The surface this binder covers on PvtlMGM1_1493, a UPF0102 protein from Bacteroidales, is a patch of beta strands bordered by loops and helices. It mixes hydrophobic side chains with charged ones, and a 67-residue minibinder lays two of its helices across it.

Target sequence: MAEHNDFGQWGERVAADFLEQKGYGIMRRNWRFGHRDIDIIAVDRDTLVIAEVKTRAGNTLTEPETAVDSRKMRSLAMAANAFVKKHGIDAPIRFDIIAVTGASGGEYSINHIKDAFTPLPY

Starting binder: MDPYAQSLKIARAAKETKSPKKKVQLEELAQTAFNLGMRVENVGDLSDEQIEEIKAEIMERYEEIIA

Backbone model:
Amino acid sequence: MAEHNDFGQWGERVAADFLEQKGYGIMRRNWRFGHRDIDIIAVDRDTLVIAEVKTRAGNTLTEPETAVDSRKMRSLAMAANAFVKKHGIDAPIRFDIIAVTGASGGEYSINHIKDAFTPLPY
Amino acid sequence: MDPYAQSLKIARAAKETKSPKKKVQLEELAQTAFNLGMRVENVGDLSDEQIEEIKAEIMERYEEIIA
Repeated sequence: MAEHNDFGQWGERVAADFLEQKGYGIMRRNWRFGHRDIDIIAVDRDTLVIAEVKTRAGNTLTEPETAVDSRKMRSLAMAANAFVKKHGIDAPIRFDIIAVTGASGGEYSINHIKDAFTPLPY
Repeated sequence: MDPYAQSLKIARAAKETKSPKKKVQLEELAQTAFNLGMRVENVGDLSDEQIEEIKAEIMERYEEIIA
């Protein structure tokens, strides 16, 4: 049974549905650029939104919802740049975190952290 | 121009216009372009010829609105 893969996929579906209900357009899910991976690429009006989905069980206290290390930030930024070049997009890019806490088939909560980080200029 | 790129370009024009009427028209048109992008990427039921026709119609309408 692929429980880990199913749990992450469940979290991504929940996050995508949440964004759609908020009026976002979902462009792509699980977009790959080499070994880099973007969970959700969406649009909030004129802004391209790169959303990292963090899924965790409701009884775990592992890390803060906002934790994204600098290596992951850089990876997301490089993948986002590749996506905009592929589509010829000239739009502001915002990086969000969507924390989904709970269990598939059970209760869950969502914490949507808009503009969670800015890729480091240095 | 890719339909997603059309959508974001039109949405930016909607944000920048000072005309409330044009803003609504551009927002609706941006949604139309976005929906085309989704249909091309996720459904795939349109021929290349149909896609190009719709893309051209979107941009013709865009030019009419911003004129």

Every structure and change in binding described here is a computational prediction, not an experimental observation. Each trial makes substitutions in the parent, meaning the best binder so far. Substituted residues always belong to the binder, and the residues they contact belong to the target.

## Trial 1: Tyr4, Leu8, Met38

Problem: Tyr4 hydrogen-bonds to the target's Met27 backbone and rests against Met27 and His87. Leu8 sits among Met27, Val43, Asp46, Ile89 and Ala91, while Met38 grazes Ile26 and Met27. What do p.Tyr4Met, p.Leu8Val and p.Met38Leu do?

Solution: Computed binding goes down sharply, and the binder cannot be placed reliably. Losing the ring and shortening position 8 may both remove packing.

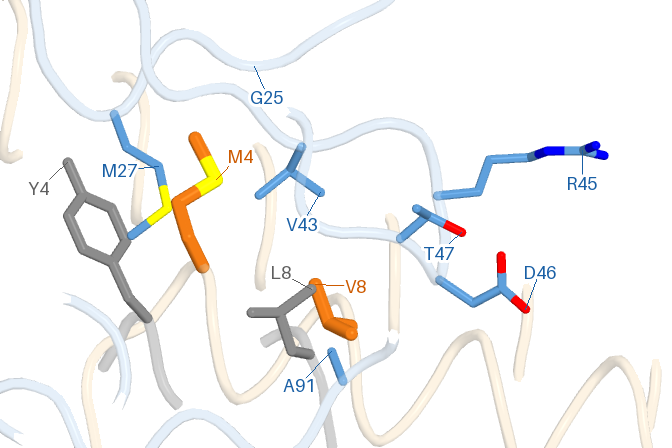
p.Leu8Val and p.Tyr4Met near target Met27 and Val43, with old side chains gray, new ones orange and target residues blue. The close-ups each come from a single predicted structure, whose polar contacts are dashed; some don't hold up in repeat predictions, and the text doesn't count them.

## Trial 2: Tyr4, Glu41

Problem: Tyr4 touches target Met27 and His87, and Glu41 forms a salt bridge with Arg28. How do p.Tyr4Leu and p.Glu41Trp fare?

Solution: The variant is predicted to bind worse. Its placement is uncertain, but giving up a hydrogen bond and a charge pair is a plausible cause.

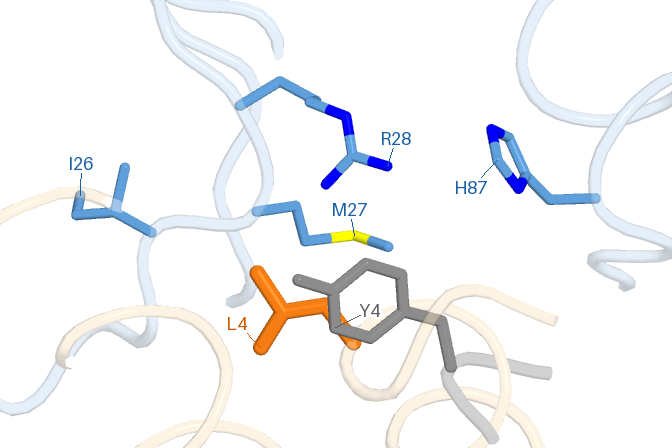
p.Tyr4Leu beside target Met27 and His87.

## Trial 3: Leu8

Problem: Leu8 occupies the mostly hydrophobic patch around target Val43, Ile89 and Ala91. What follows from p.Leu8Phe?

Solution: Predicted binding is much stronger, and this becomes the parent. Phe8 keeps leucine's contacts and adds Thr47 and Leu48, so the ring probably fills the patch more completely. The binder also shifts, bringing its Tyr4 against Ile89 and letting its Glu41 hydrogen-bond to His87.

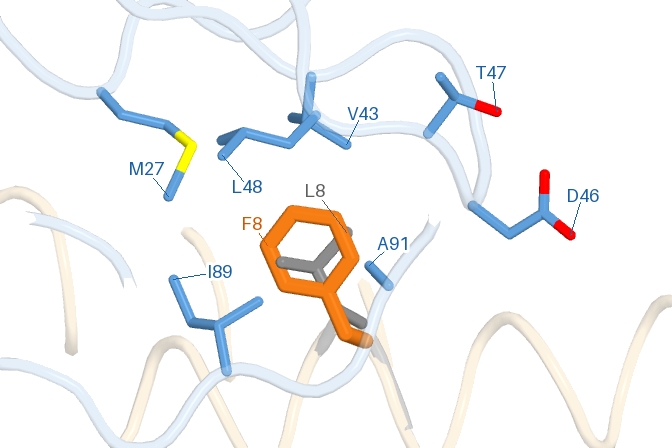
p.Leu8Phe among target Val43, Leu48, Ile89 and Ala91.

## Trial 4: Glu41

Problem: Glu41 now pairs with target Arg28 and Lys86 and hydrogen-bonds to His87. What does p.Glu41Ile do?

Solution: By the model, the variant is far less likely to bind. Isoleucine still touches Arg28 and His87 but makes none of those polar bonds, suggesting that this basic edge favors a negative charge.

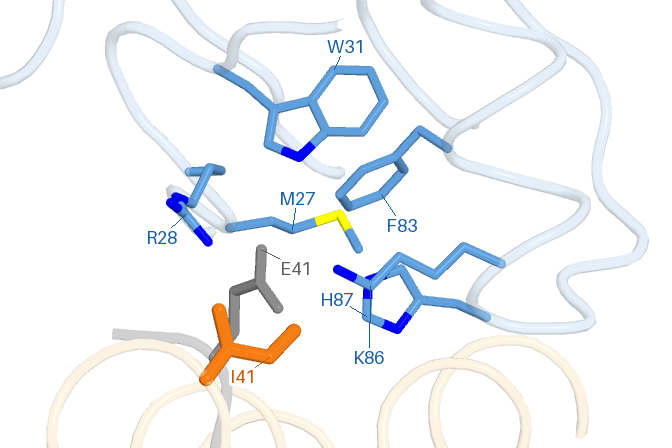
p.Glu41Ile facing target Arg28, Lys86 and His87.

## Trial 5: Ala11, Gln31, Glu53

Problem: Ala11 touches target Asp46, while Gln31 and Glu53 make no lasting contact. What comes of p.Ala11Met, p.Gln31Arg and p.Glu53Arg?

Solution: Computed binding goes up, and all three carry forward. Met11 lies across Gly25, Met27 and Val43. Arg31 forms a salt bridge with Glu20, hydrogen-bonds to the Ile26 backbone and leans on Met27. Arg53 stays off the interface, so the longer reach at 11 and 31 is the likelier explanation.

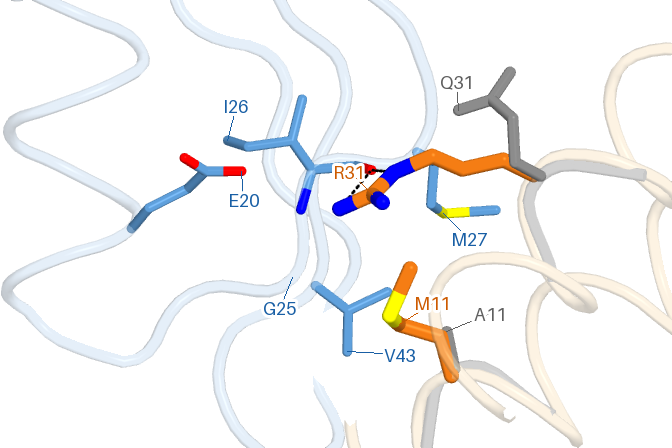
p.Ala11Met and p.Gln31Arg near target Glu20 and Met27, with the old binder overlaid on the new pose.

## Trial 6: Asp2, Tyr4

Problem: In this parent, Asp2 hydrogen-bonds to target His87, and Tyr4 lies against Phe83 and His87. What happens with p.Asp2Asn and p.Tyr4Arg?

Solution: Predicted binding is much weaker, with no dependable bound arrangement. Both substitutions make the binder more positive, which may suit this aromatic corner poorly.

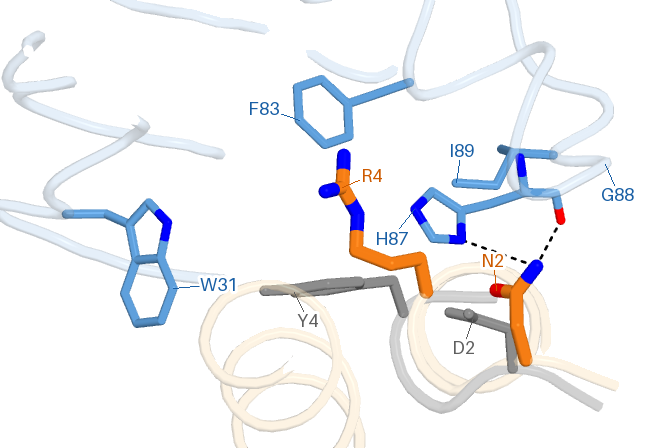
p.Tyr4Arg and p.Asp2Asn near target Phe83 and His87.

## Trial 7: Tyr4, Glu41

Problem: Tyr4 contacts target Phe83 and His87, while Glu41 now only brushes Lys86 and His87. How about p.Tyr4Leu with p.Glu41His?

Solution: The design is predicted to bind far worse. No convincing complex emerges, leaving the lost ring and the lost charge both as suspects.

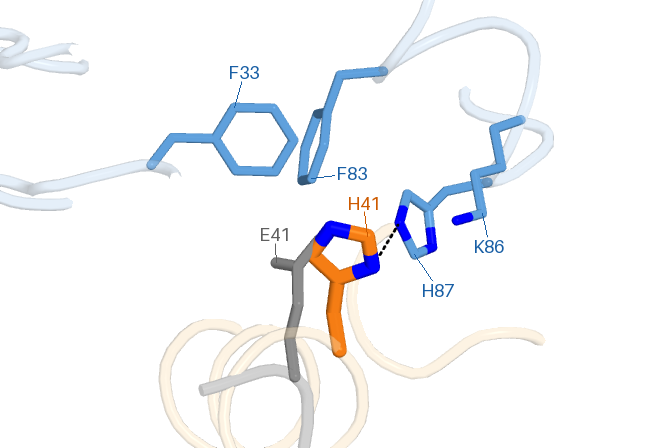
p.Glu41His near target Phe83, Lys86 and His87.

## Trial 8: Tyr4, Arg12, Asn35

Problem: Tyr4 meets target Phe83 and His87, Arg12 skims Val43, Arg45 and Asp46, and Asn35 hydrogen-bonds to Arg28. What do p.Tyr4Leu, p.Arg12Asn and p.Asn35Ser change?

Solution: Computed binding drops steeply. Leu4 and Asn12 keep the same neighbors, but Ser35 hardly reaches Arg28. The missing hydrogen bond may matter, and leucine may replace aromatic packing imperfectly.

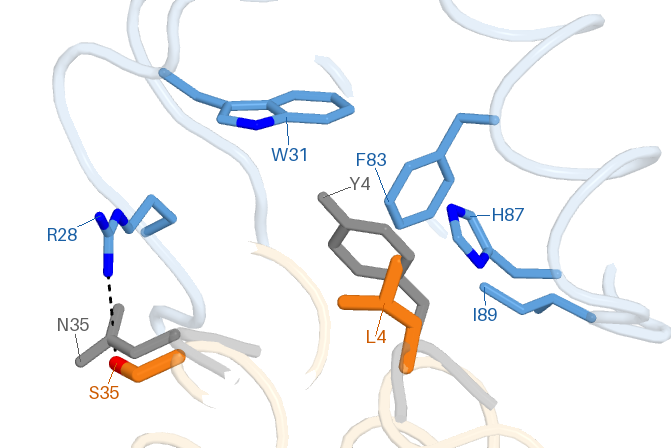
p.Tyr4Leu and p.Asn35Ser with target Arg28, Phe83 and His87.

## Trial 9: Phe8, Met11, Lys15

Problem: Phe8 and Met11 cover the patch around target Val43, while Lys15 hydrogen-bonds to the Gly23 backbone and touches Arg45. What results from p.Phe8Met, p.Met11Asn and p.Lys15Asp?

Solution: Binding is much less likely, by the model. Met8 keeps most of the ring's partners, but Asn11 leaves the patch for Arg45. New salt bridges from binder Asp15 and Glu27 to Arg45 apparently cannot repay the lost packing and backbone bond.

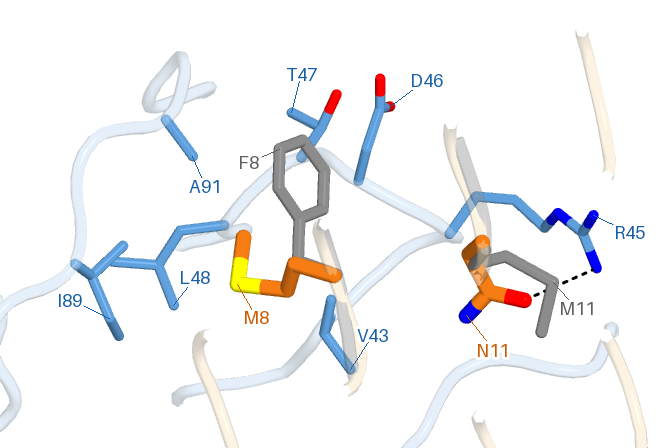
p.Phe8Met and p.Met11Asn near target Val43 and Arg45, with the old binder overlaid on the new pose.

## Trial 10: Phe8, Met11, Arg31

Problem: Phe8 reaches target Leu48, Met11 covers Gly25, Met27 and Val43, and Arg31 bonds to Glu20 and Ile26. Where do p.Phe8Leu, p.Met11Ala and p.Arg31Gln lead?

Solution: Predicted binding is weaker. With these starting residues restored, Leu8 misses Leu48, Ala11 touches only Asp46, and Gln31 has no stable partner. The shorter side chains probably engage too little surface.

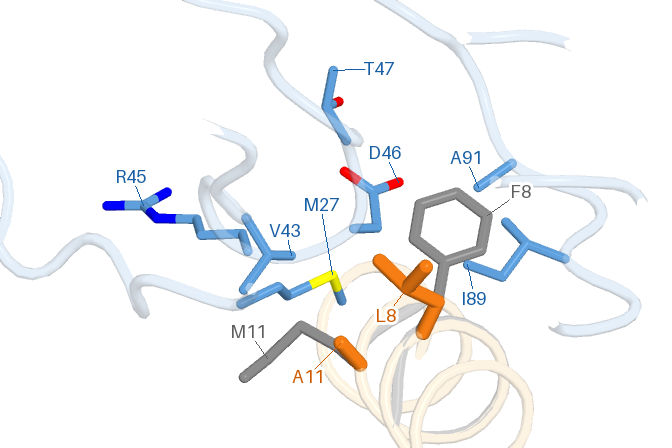
p.Phe8Leu and p.Met11Ala near target Val43 and Asp46, with the old binder overlaid on the new pose.

## Trial 11: Asp2, Phe8

Problem: Asp2 bonds to target His87, and Phe8 nestles among Val43, Asp46, Leu48, Ile89 and Ala91. What about p.Asp2Asn with p.Phe8Lys?

Solution: Computed binding falls a long way, and the model finds no trustworthy placement. Burying lysine's charge among hydrophobic groups is probably costly, though Asn2 may contribute.

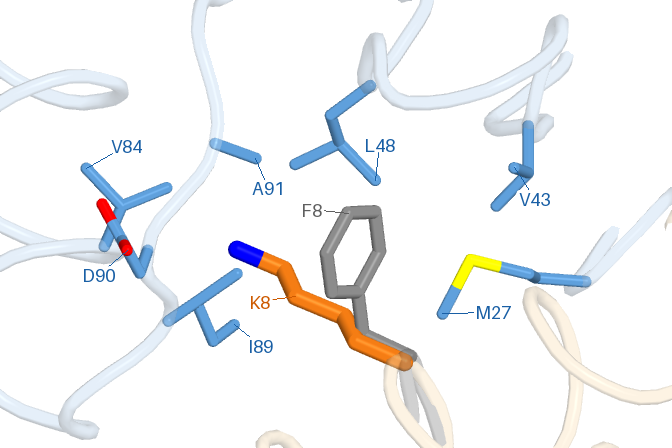
p.Phe8Lys near target Val43, Leu48 and Ile89, with the variant overlaid on the parent's pose.

## Trial 12: Asn42, Ala67

Problem: Asn42 lightly touches target Arg32, and the terminal Ala67 has no regular partner. What do p.Asn42Asp and p.Ala67Gln bring?

Solution: The variant is predicted to bind better and becomes the parent. Neither residue gains a contact, so the contacts do not explain this. Longer-range attraction between Asp42 and target Arg32 is one possibility.

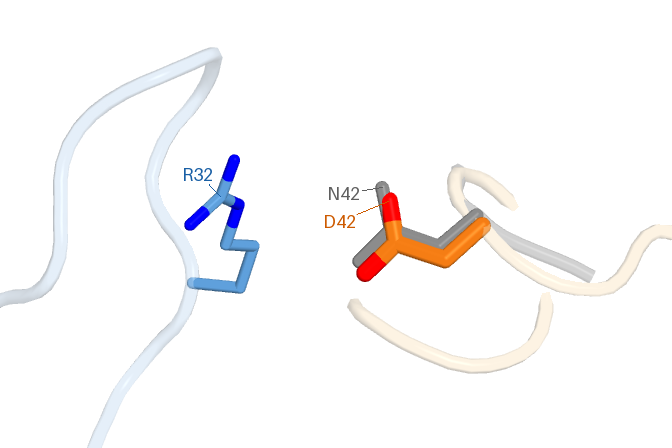
p.Asn42Asp beside target Arg32.

## Trial 13: Met11

Problem: Met11 lies over target Gly25, Met27 and Val43. How does p.Met11Trp fare?

Solution: Predicted binding is far weaker. Trp11 keeps those contacts and adds Ile26, but binder Arg31 loses its bond to the Ile26 backbone and its contact with Met27. The bulky ring seems to crowd its neighbor out.

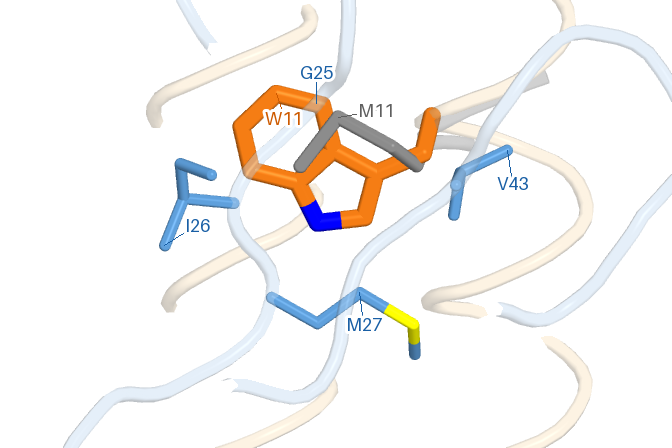
p.Met11Trp over target Gly25, Ile26, Met27 and Val43.

## Trial 14: Tyr4, Ser7, Glu41

Problem: Tyr4 rests on target Phe83 and His87, Ser7 grazes Met27, and Glu41 pairs with Lys86 in this parent. What follows p.Tyr4Trp, p.Ser7Val and p.Glu41Phe?

Solution: The model makes binding much less likely. Trp4 bonds to the His87 backbone but leaves Phe83, Val7 makes only glancing contact, and Phe41 trades the salt bridge for packing against His87. Binder Asp2 and Lys15 also lose their hydrogen bonds, so polar losses may outweigh the new contacts.

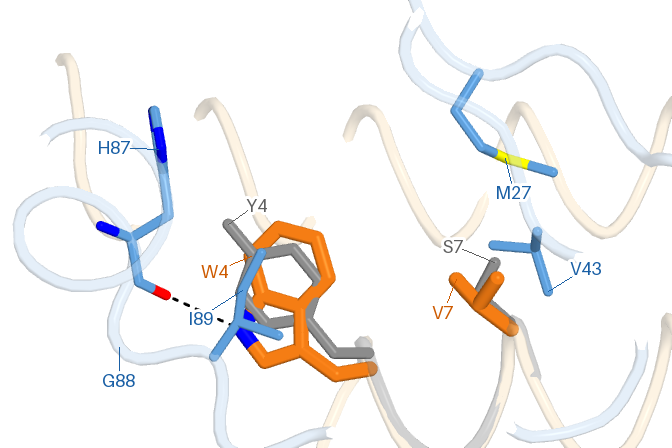
p.Tyr4Trp and p.Ser7Val near target Met27 and His87, with the old binder overlaid on the new pose.

## Trial 15: Pro3, Phe34

Problem: Pro3 has no lasting contact, whereas Phe34 sits against target Met27, Arg28, Trp31 and Ile41. What do p.Pro3Phe and p.Phe34Leu do?

Solution: Computed binding goes down greatly. Phe3 finds no partner, Leu34 touches only Met27 and Val43, and the binder shifts, costing Met11 its packing. The ring at 34 may hold the binder in register, although an effect of losing proline cannot be excluded.

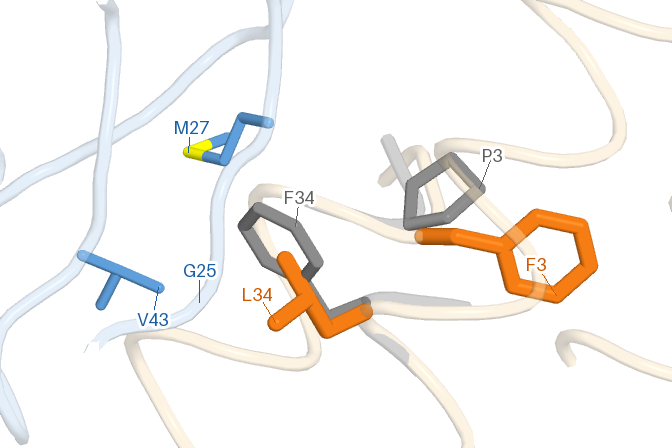
p.Phe34Leu and p.Pro3Phe with target Met27 and Val43, with the old binder overlaid on the new pose.

## Trial 16: Met38

Problem: Met38 leans on target Arg28 and Trp31. What is the effect of p.Met38Asn?

Solution: Predicted binding is about the same, and the parent stays. Asn38 hydrogen-bonds to Trp31, which may offset the lost packing.

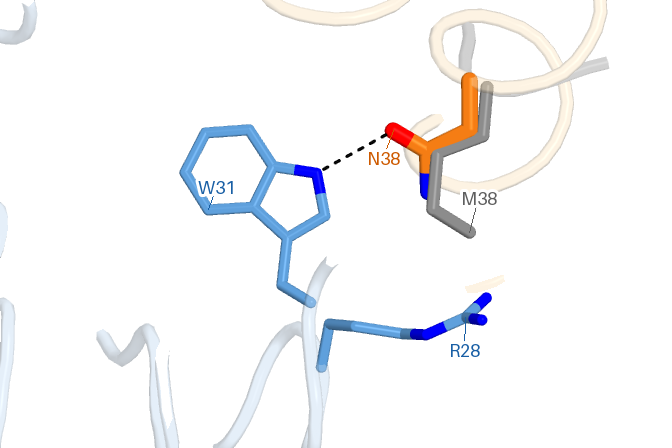
p.Met38Asn beside target Arg28 and Trp31.

## Trial 17: Met11, Arg31

Problem: Met11 covers target Gly25, Met27 and Val43, and Arg31 holds Glu20, Ile26 and Met27. What happens with p.Met11Ala and p.Arg31Gln?

Solution: This design is predicted to bind worse. The binder shifts, Ala11 touches only Asp46, and Gln31 disengages. This supports a contribution from the pair in trial 5, without separating the two.

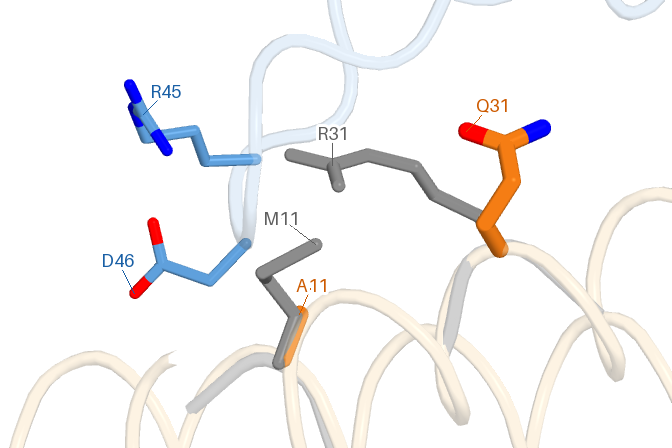
p.Met11Ala and p.Arg31Gln with target Arg45 and Asp46, with the old binder overlaid on the new pose.

## Trial 18: Phe8, Met11, Met38

Problem: Phe8 and Met11 share the patch around target Val43, and Met38 touches Arg28 and Trp31. How do p.Phe8Leu, p.Met11Ala and p.Met38Asn fare?

Solution: Computed binding is essentially unchanged, so the parent stays. Leu8 misses Leu48, Ala11 meets Asp46, and Asn38 bonds to the Ile26 backbone. As the binder shifts, its Lys15 trades Gly23 for a salt bridge with Asp46, and its Arg31 loses both polar bonds. The new arrangement may compensate for the smaller side chains, but the contacts do not fully explain the tie.

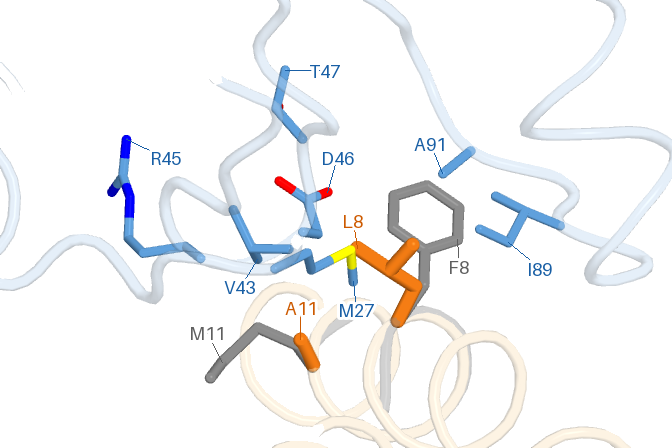
p.Phe8Leu and p.Met11Ala near target Asp46 and Ile89, with the old binder overlaid on the new pose.

## What this target wants

The best design is the parent from trial 12, which is predicted to bind far better than the start. It carries p.Leu8Phe, p.Ala11Met, p.Gln31Arg, p.Asn42Asp, p.Glu53Arg and p.Ala67Gln.

Final binder: MDPYAQSFKIMRAAKETKSPKKKVQLEELARTAFNLGMRVEDVGDLSDEQIERIKAEIMERYEEIIQ

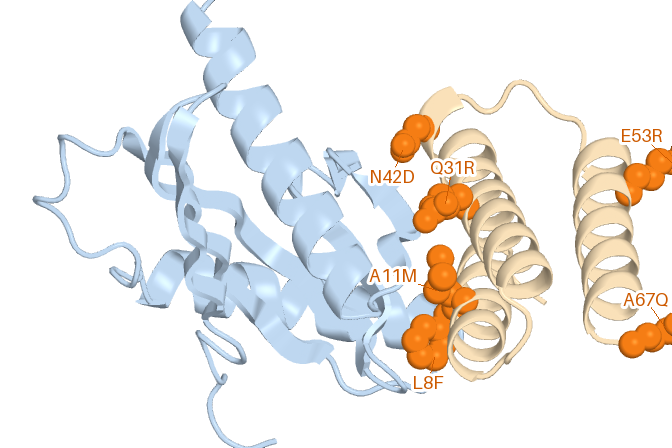
The final complex, with the target pale blue, the binder pale orange and side chains that differ from the start as orange spheres.

The predictions favor an aromatic, hydrophobic center. The clearest case is binder Phe8 against target Val43, Leu48, Ile89 and Ala91. They also favor keeping Tyr4 against Phe83 and His87, and Phe34 against Met27 and Trp31, though these change only alongside other positions. Flexible Met11 and long, positive Arg31 are favored as a pair along the target's Gly25 to Met27 strand.

Around that center, the predictions favor polar partners: binder Glu41 for the basic edge near Lys86 and, less certainly, Asp2 for His87, Lys15 for the Gly23 backbone, Asn35 for Arg28 and Asp42 near Arg32. Position 38 accepts methionine or asparagine, and smaller residues at 8 and 11 are tolerated in one combination with Asn38.

By the model, the things to avoid are a hydrophobic residue at binder position 41, tryptophan at 11 and, more tentatively, a charge at 8 or the replacement of Tyr4 or Phe34.